The starting design was a 74-residue helical minibinder that lay with its second and third helices against an arginine-rich face of its target, a DUF4276 family protein from Nannocystis. Nothing was measured in a laboratory: every structure and outcome here was computed.

Target sequence: MSELAVLFEDDAHESMLRQLLRRVYGLTPPRVRYRRCVDCNGVEKAVREEVQYLRSKNFQKDRALLVVIDADRFGVEGRKRRFDQLLEAAGLSGRQDGERIAYVVPRLEAENWYVHFCCPERRPVSEEQDFKGDTDWRRLEANLGAAARELARAWPRATKEELPSIRDARLELKRVM

Starting binder sequence: DEEEFRALYRYLKKQFGGEALESIRAILDALLEEIQAMDEEDAEYLRELYDAVALVHDYLVYMEDLAEDEEENV

The predicted pose of the binder on its target:
């Protein structure tokens, strides 16, 4: 039985991932394991640990890794390069083609995805916009569980207004599904 | 196993109401703070404990999600 380790840093990521992976991808414990990290640095440290484990000679389980981190100032591709650079600085190869390692990077942050899926009247949602203080985001944040369920419900259907970071995430998720 | 976690979820909800999962989350947060304050060599035991508690939490969140689904279908 394969196991998916999921790394993230905040409540918005957690709620989204728990609903999305369960409802769209059918992943339930113990096939999926959630590891909340303290911050972005914690995610980066955990990535090194999980990649070492995944590549071990005596690997007894089929194991996959899903890493979720906001794009912030790095952008989607910048975050992916940073993870590969961190692996290489630790003496490990960067992610190889065919490895079951997915980098999912909401841009600018998870908030942009929540508003895109949960507030269709606001589409197209800008990947340059910060939603701090936004009335719709405040409402969604007040009940992340409900917002994440709505996001998961809407996820399977791509729209023409789909954020590039969402489209990238769909491709990334294929690596581990 | 899933049936054991379903029974645990019902017990915790009966004894502690809606706050049971929040209390377990608080334990996980406290463990992360302790782990963060320690050298990596010293943190191994607490990391193992964190992982064990996190698995229990994963199952209980899943059970709560299933229960909410059943309420919506009534």
């Amino acid at each position: 039985m394969s196991e998916l380790a999921v790394l993230f840093e905040d409540d918005a990521h957690e709620s989204m991932l728990r609903q999305l992976l369960r409802r769209v991808y059918g992943l339930t414990p113990p096939r999926v394991r959630y590891r909340r990290c303290v911050d972005c640095n914690g995610v980066e440290k955990a990535v090194r640990e999980e990649v070492q484990y995944l590549r071990s000679k005596n690997f007894q389980k089929d194991r996959a890794l899903l890493v979720v981190i906001d794009a912030d100032r790095f952008g989607v591709e910048g975050r992916k390069r940073r993870f590969d650079q961190l692996l290489e600085a630790a003496g490990l190869s960067g992610r190889q083609d065919g490895e079951r390692i997915a980098y999912v990077v909401p841009r600018l942050e998870a908030e942009n995805w929540y508003v895109h899926f949960c507030c269709p009247e606001r589409r197209p949602v800008s990947e340059e916009q910060d939603f701090k203080g936004d009335t719709d985001w405040r409402r969604l944040e007040a009940n992340l569980g409900a917002a994440a369920r709505e996001l998961a419900r809407a996820w399977p259907r791509a729209t023409k207004e789909e954020l590039p970071s969402i489209r990238d995430a769909r491709l990334e998720l294929k690596r581990v599904m | 196993d899933e049936e054991e976690f379903r029974a645990l979820y019902r017990y915790l909800k009966k004894q502690f109401g809606g706050e049971a999962l929040e209390s377990i989350r608080a334990i996980l947060d406290a463990l992360l703070e302790e782990i963060q304050a320690m050298d990596e060599e010293d943190a191994e035991y607490l990391r193992e404990l964190y992982d064990a508690v996190a698995l229990v939490h994963d199952y209980l969140v899943y059970m709560e999600d299933l229960a909410e689904d059943e309420e919506e279908n009534v």

Helix 3 supplied most of the interface. Its acidic residues paired with target arginines: Asp58 with Arg18 and Arg33, Asp65 and Asp69 with Arg22 and Arg23, and Glu68 with Arg149. Between them, Leu55, Tyr59 and Tyr62 covered the target loop from Thr28 to Pro30. On helix 2, Arg25 formed a salt bridge with target Glu14, while Leu32 and Gln36 rested on target Val38. Each variant was made from the best design so far, called the working design, and compared with it.

The first variant combined Arg47→Glu, Tyr59→Val and Tyr62→His in helix 3, and was predicted to bind far worse. Arg47 had sat near the like charge of target Arg35, Tyr59 had lain against target Pro29, and Tyr62 had touched target Arg22, Thr28 and Pro29. The variant could not be placed reliably, so its contacts were unknown. Shrinking both tyrosines may have cost more packing than the charge reversal could repay.

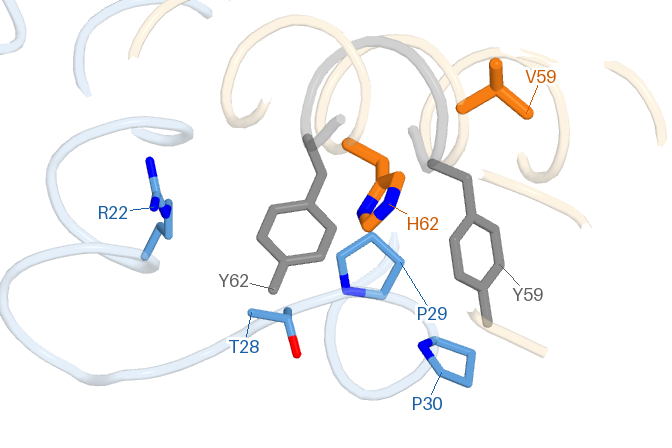
Tyr62→His and Tyr59→Val are overlaid on the earlier pose, with old side chains in gray, new ones in orange, and target Arg22, Thr28, Pro29 and Pro30 in blue. Each close-up shows one of several predicted models, with close polar atoms joined by dashes; some don't hold up in repeat predictions, and the text doesn't count them.

Asp1→Met, at the binder's amino terminus, left predicted binding about the same. Neither residue made a lasting contact with the target. Elsewhere, binder Arg25 gained a salt bridge to target Asp11 and binder Arg47 approached the like charge of target Lys45, with no evident net effect. The mutation was not kept.

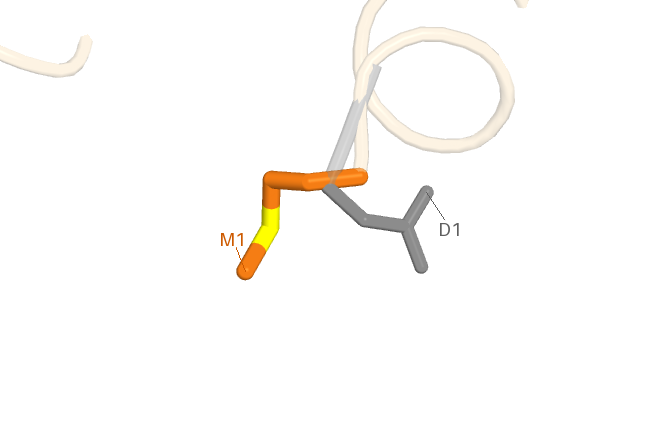
Asp1→Met is shown with no target residue near enough to draw.

Gln36→Met in helix 2, together with Asp51→Leu and Tyr59→Glu in helix 3, gave a poorer predicted binder. Position 36 moved from target Val38 to Lys45, and binder Leu32 also left Val38, for target Arg35. Leu51 leaned on target Arg33 where Asp51 had made a backbone hydrogen bond. Glu59 still touched target Pro29, but a carboxylate generally suits a proline ring less well than an aromatic group does. Any of the three could have been responsible, and all were dropped.

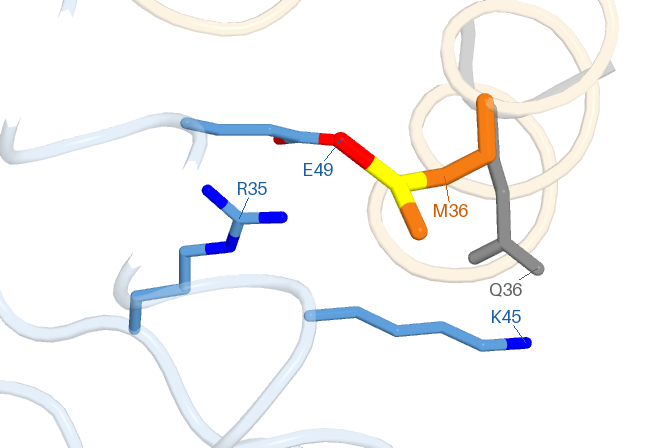
Gln36→Met appears near target Arg35, Lys45 and Glu49, with the old binder overlaid on the new pose.

Glu40→Asp in helix 3 was expected neither to help nor to hurt. Glu40 had rested against target Lys45, whereas the shorter aspartate had no consistent partner, suggesting that this contact contributed little. The working design retained Glu40.

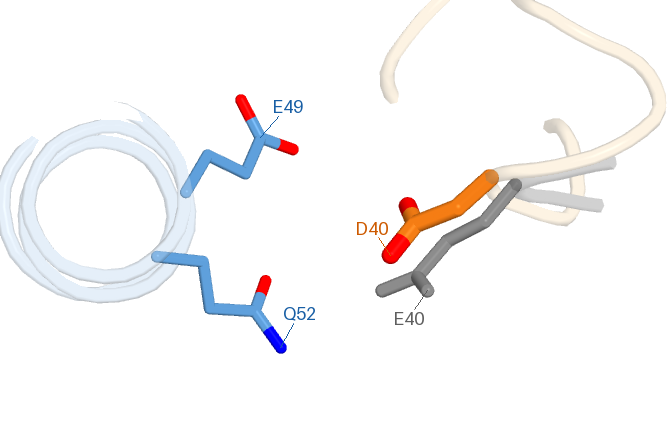
Glu40→Asp is drawn with target Glu49 and Gln52, the old binder superimposed on the new pose.

Pairing Gln36→Lys with Tyr62→Phe was predicted to impair binding. Lys36 still met target Val38, and Phe62 still met target Arg22, Thr28 and Pro29, so the contacts did not explain the decline. An added positive charge near a basic surface and the missing tyrosine hydroxyl were both possible causes. Neither mutation was carried forward.

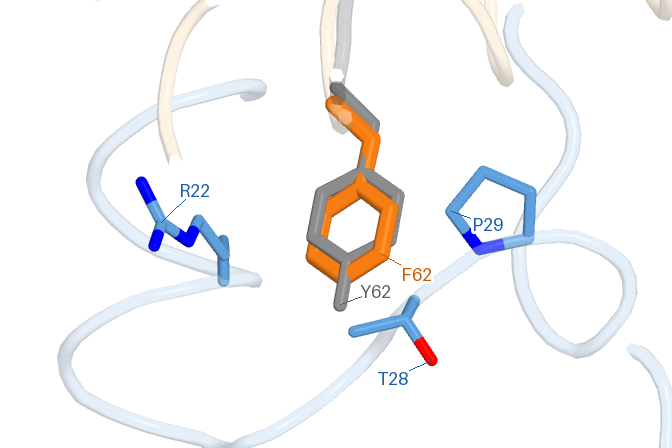
Tyr62→Phe is shown beside target Arg22, Thr28 and Pro29.

Two helix 3 mutations, Tyr50→Glu and Leu66→Val, were together expected to reduce affinity. Tyr50 had only grazed target Arg36, while Glu50 formed a salt bridge with target Arg35. Position 66 stayed at the fringe of target Arg22. On helix 2, however, Arg25 lost its bridge to target Glu14 and Leu32 lost target Val38, although Gln36 gained a hydrogen bond to the backbone of target Arg36. The new ion pair apparently did not offset the losses, and the variant was set aside.

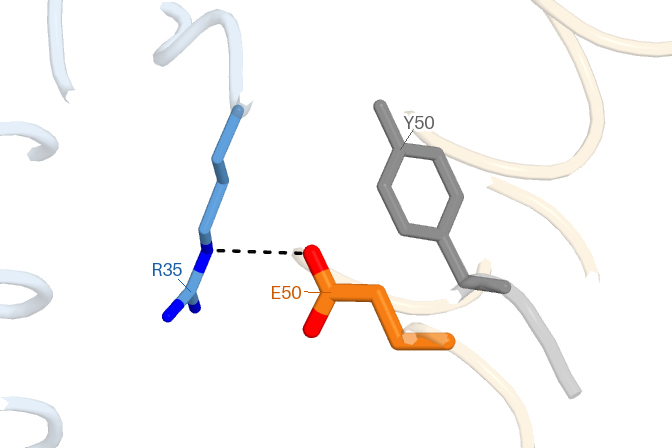
Tyr50→Glu appears with target Arg35, the old binder overlaid on the new pose.

With Asp58→Asn alone, in the middle of helix 3, the design was predicted to bind worse. Aspartate had bridged target Arg18 and Arg33 and hydrogen-bonded to the backbone of target Tyr34. Asparagine still touched Tyr34 and made hydrogen bonds to Arg18 and the backbone of target Val32, but both salt bridges disappeared, as did the one from binder Asp65 to target Arg23. Because the two side chains are nearly the same size, the result pointed to the negative charge as the useful feature. Asp58 stayed.

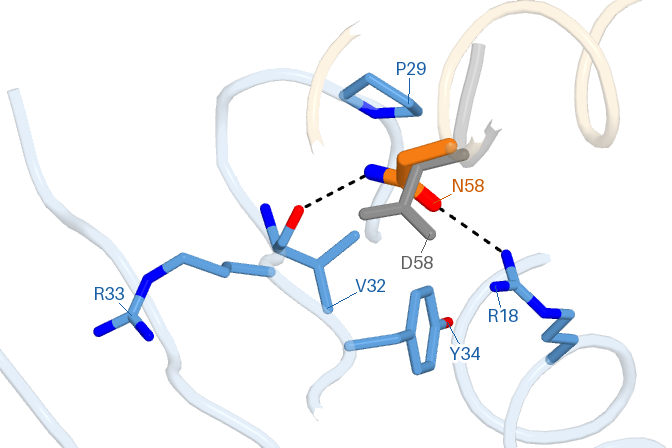
Asp58→Asn is shown among target Arg18, Pro29, Val32, Arg33 and Tyr34.

Arg25→Ser in helix 2 and Ala54→Met in helix 3 made a much poorer predicted binder. Arg25 had paired with target Glu14, despite the nearby target Arg18 and Arg36, and Ala54 had just brushed target Tyr34. No dependable pose emerged. Serine may have removed an anchoring ion pair, or methionine may have crowded a space suited to alanine. Both were discarded.

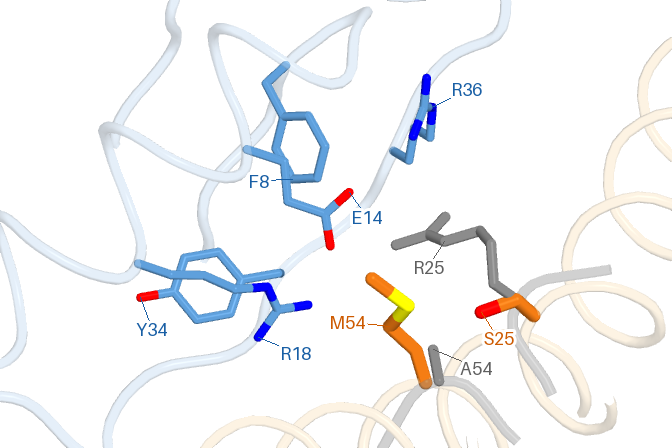
Arg25→Ser and Ala54→Met are drawn with target Phe8, Glu14, Arg18, Tyr34 and Arg36.

The helix 3 combination of Leu55→Phe, Glu64→Arg and Asp65→Tyr was predicted to improve binding. Asp65 had made salt bridges to target Arg22 and Arg23 and a hydrogen bond to target Gln19. Tyr65 instead lay across target Arg18, Gln19 and Arg22, whose long side chains can offer a ring a broad surface. Phe55 kept leucine's contact with target Pro30 but not with Arg33, and position 64 had no steady partner before or after. Binder Arg25, Tyr59 and Asp69 also gained contacts with target Asp11, Pro30 and Arg149, respectively. Added aromatic packing was a plausible explanation, though no single mutation could be credited. All three entered the working design.

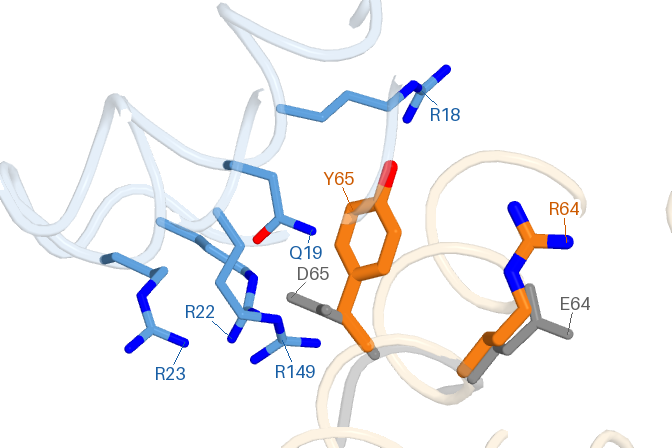
Asp65→Tyr and Glu64→Arg appear with target Arg18, Gln19, Arg22, Arg23 and Arg149.

On this background, Arg25→Phe, Glu40→Val and Glu68→Leu were expected to hurt severely. Each replaced residue had been in a salt bridge in the working design: Arg25 with target Asp11 and Glu14, Glu40 with target Arg48, and Glu68 with target Arg149. The variant had no trustworthy pose and was dropped. Nonpolar side chains cannot form such pairs, and losing them together probably cost too much.

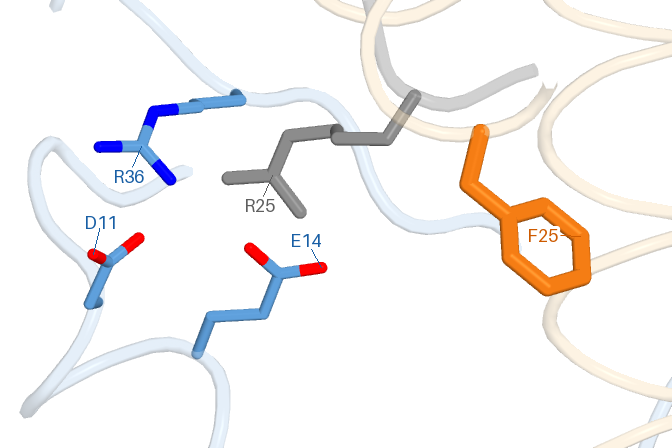
Arg25→Phe is overlaid on the earlier pose near target Asp11, Glu14 and Arg36.

A variant carrying Glu40→Met, Arg47→Lys and Tyr62→Trp was also predicted to bind far worse. It removed the acid that paired with target Arg48, kept a positive charge at the position near target Arg35, and enlarged the ring that had fitted against target Arg22, Thr28 and Pro29. Tryptophan may have been too bulky there, but with three mutations and an uncertain placement the cause stayed open. None was kept.

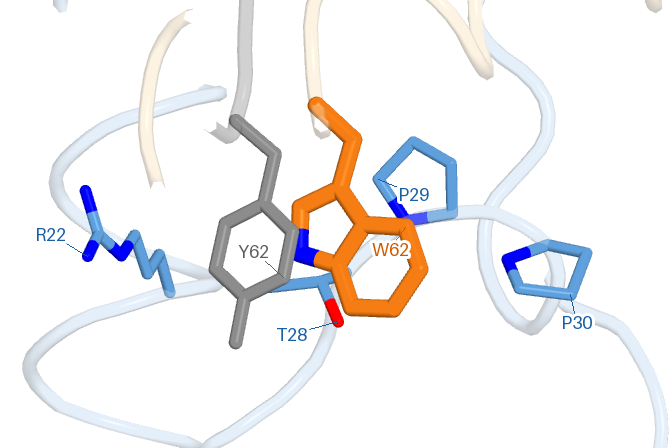
Tyr62→Trp is shown with target Arg22, Thr28, Pro29 and Pro30.

Met38→Gln, in the loop between binder helices 2 and 3, made no appreciable difference to predicted affinity. Neither residue engaged the target consistently, and Met38 remained.

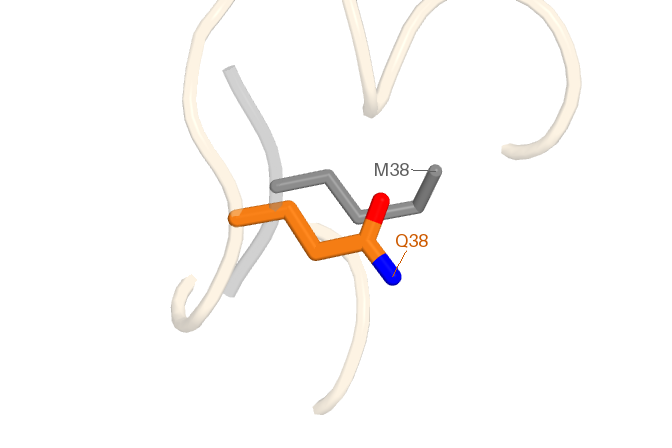
Met38→Gln is shown with no target residue within drawing range.

Glu22→Lys in helix 2 with His57→Tyr in helix 3 produced a better predicted binder. Binder position 22 had no stable target contact in either form. His57 had lightly touched target Arg18, and Tyr57 lightly touched both Arg18 and target Glu14, while binder Glu40 gained contact with target Lys45. These small differences did not clearly explain the gain. Both mutations joined the working design.

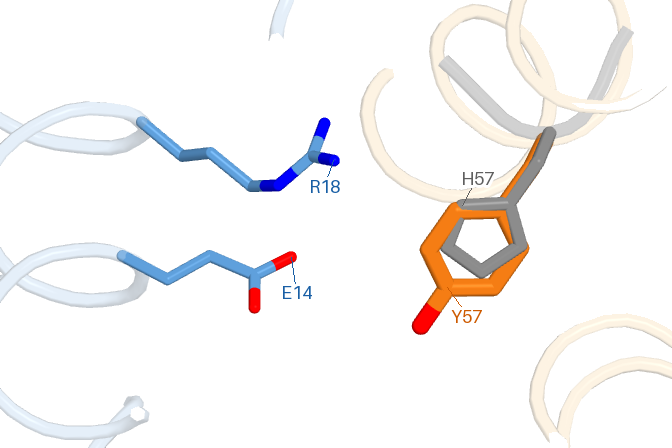
His57→Tyr appears beside target Glu14 and Arg18.

Leu32→Met, alone in helix 2, was expected to enhance affinity. Leucine had rested on target Arg36 and Val38, whereas methionine settled on target Cys37. Nearby, binder Gln36 gained contact with Cys37 and a hydrogen bond to the backbone of Val38. The bridge from binder Arg25 to target Asp11 was lost, along with the contact between binder Glu40 and target Lys45. The flexible, unbranched side chain may have let helix 2 seat more snugly on this target loop. Met32 was adopted.

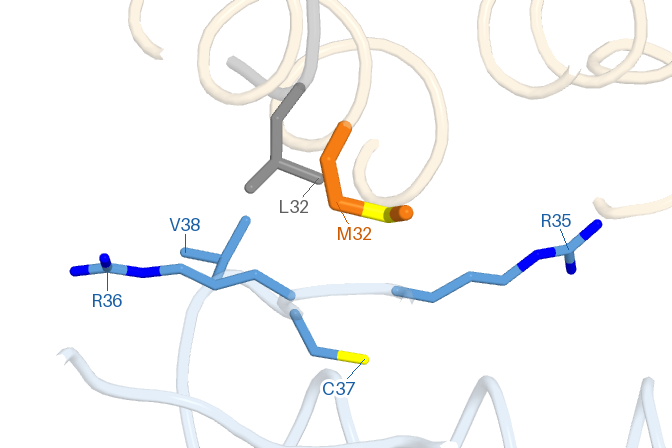
Leu32→Met is drawn with target Arg35, Arg36, Cys37 and Val38.

Gln36→Met and Ala37→Tyr in helix 2, with Asp69→Glu in helix 3, were predicted to impair binding. Met36 still touched target Val38 and Gly42 and kept a backbone hydrogen bond with target Lys45. It lost contact with target Cys37 and, lacking an amide, glutamine's hydrogen bonds to the backbones of Val38 and Gly42. Position 37 had no regular partner either way. Glu69 held target Arg22 and Arg23 but lost Arg149. The missing polar contacts were a likely cause, and the working design stood.

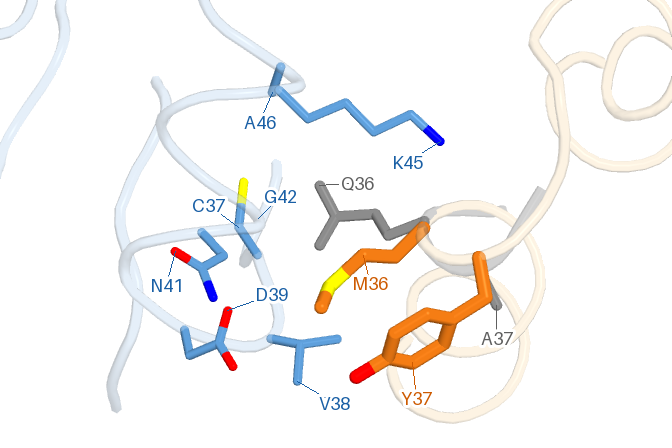
Gln36→Met and Ala37→Tyr are shown near target Cys37, Val38, Gly42 and Lys45.

The best design overall thus carried Glu22→Lys, Leu32→Met, Leu55→Phe, His57→Tyr, Glu64→Arg and Asp65→Tyr. Its interface was modelled with confidence, and it was predicted to bind far better than the starting design.

Final binder sequence: DEEEFRALYRYLKKQFGGEALKSIRAILDALMEEIQAMDEEDAEYLRELYDAVAFVYDYLVYMRYLAEDEEENV

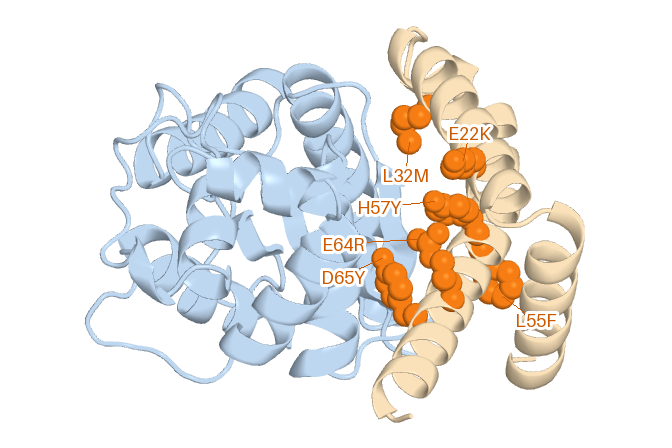
The whole final complex is shown with the target in pale blue, the binder in pale orange, and side chains that differ from the start as orange spheres.

Against this target, the predictions favored a helix 3 that combined acids with aromatic rings. Asp58, facing target Arg18, had the most direct support for its charge, while binder Glu68, Asp69 and Glu72 together engaged target Arg22, Arg23 and Arg149. Binder Phe55, Tyr59 and Tyr62 covered the target's Thr28 to Pro30 loop, and Tyr65 lay along the neighbouring target helix. On helix 2, the favored residues were methionine at 32 against target Cys37, glutamine at 36 to hydrogen-bond with the target backbone, and arginine at 25 opposite target Glu14.

The predictions argued against neutralizing Asp58 or trading several salt bridges for nonpolar residues. Every variant that replaced binder Arg25, Gln36, Tyr59 or Tyr62 also fared worse, though always with other mutations present. Adding acid was not enough in itself, even on so basic a surface: the variants with new glutamates at 47, 50 or 59 all declined, whereas the one that placed a tyrosine at 65 in place of an acid was a better predicted binder.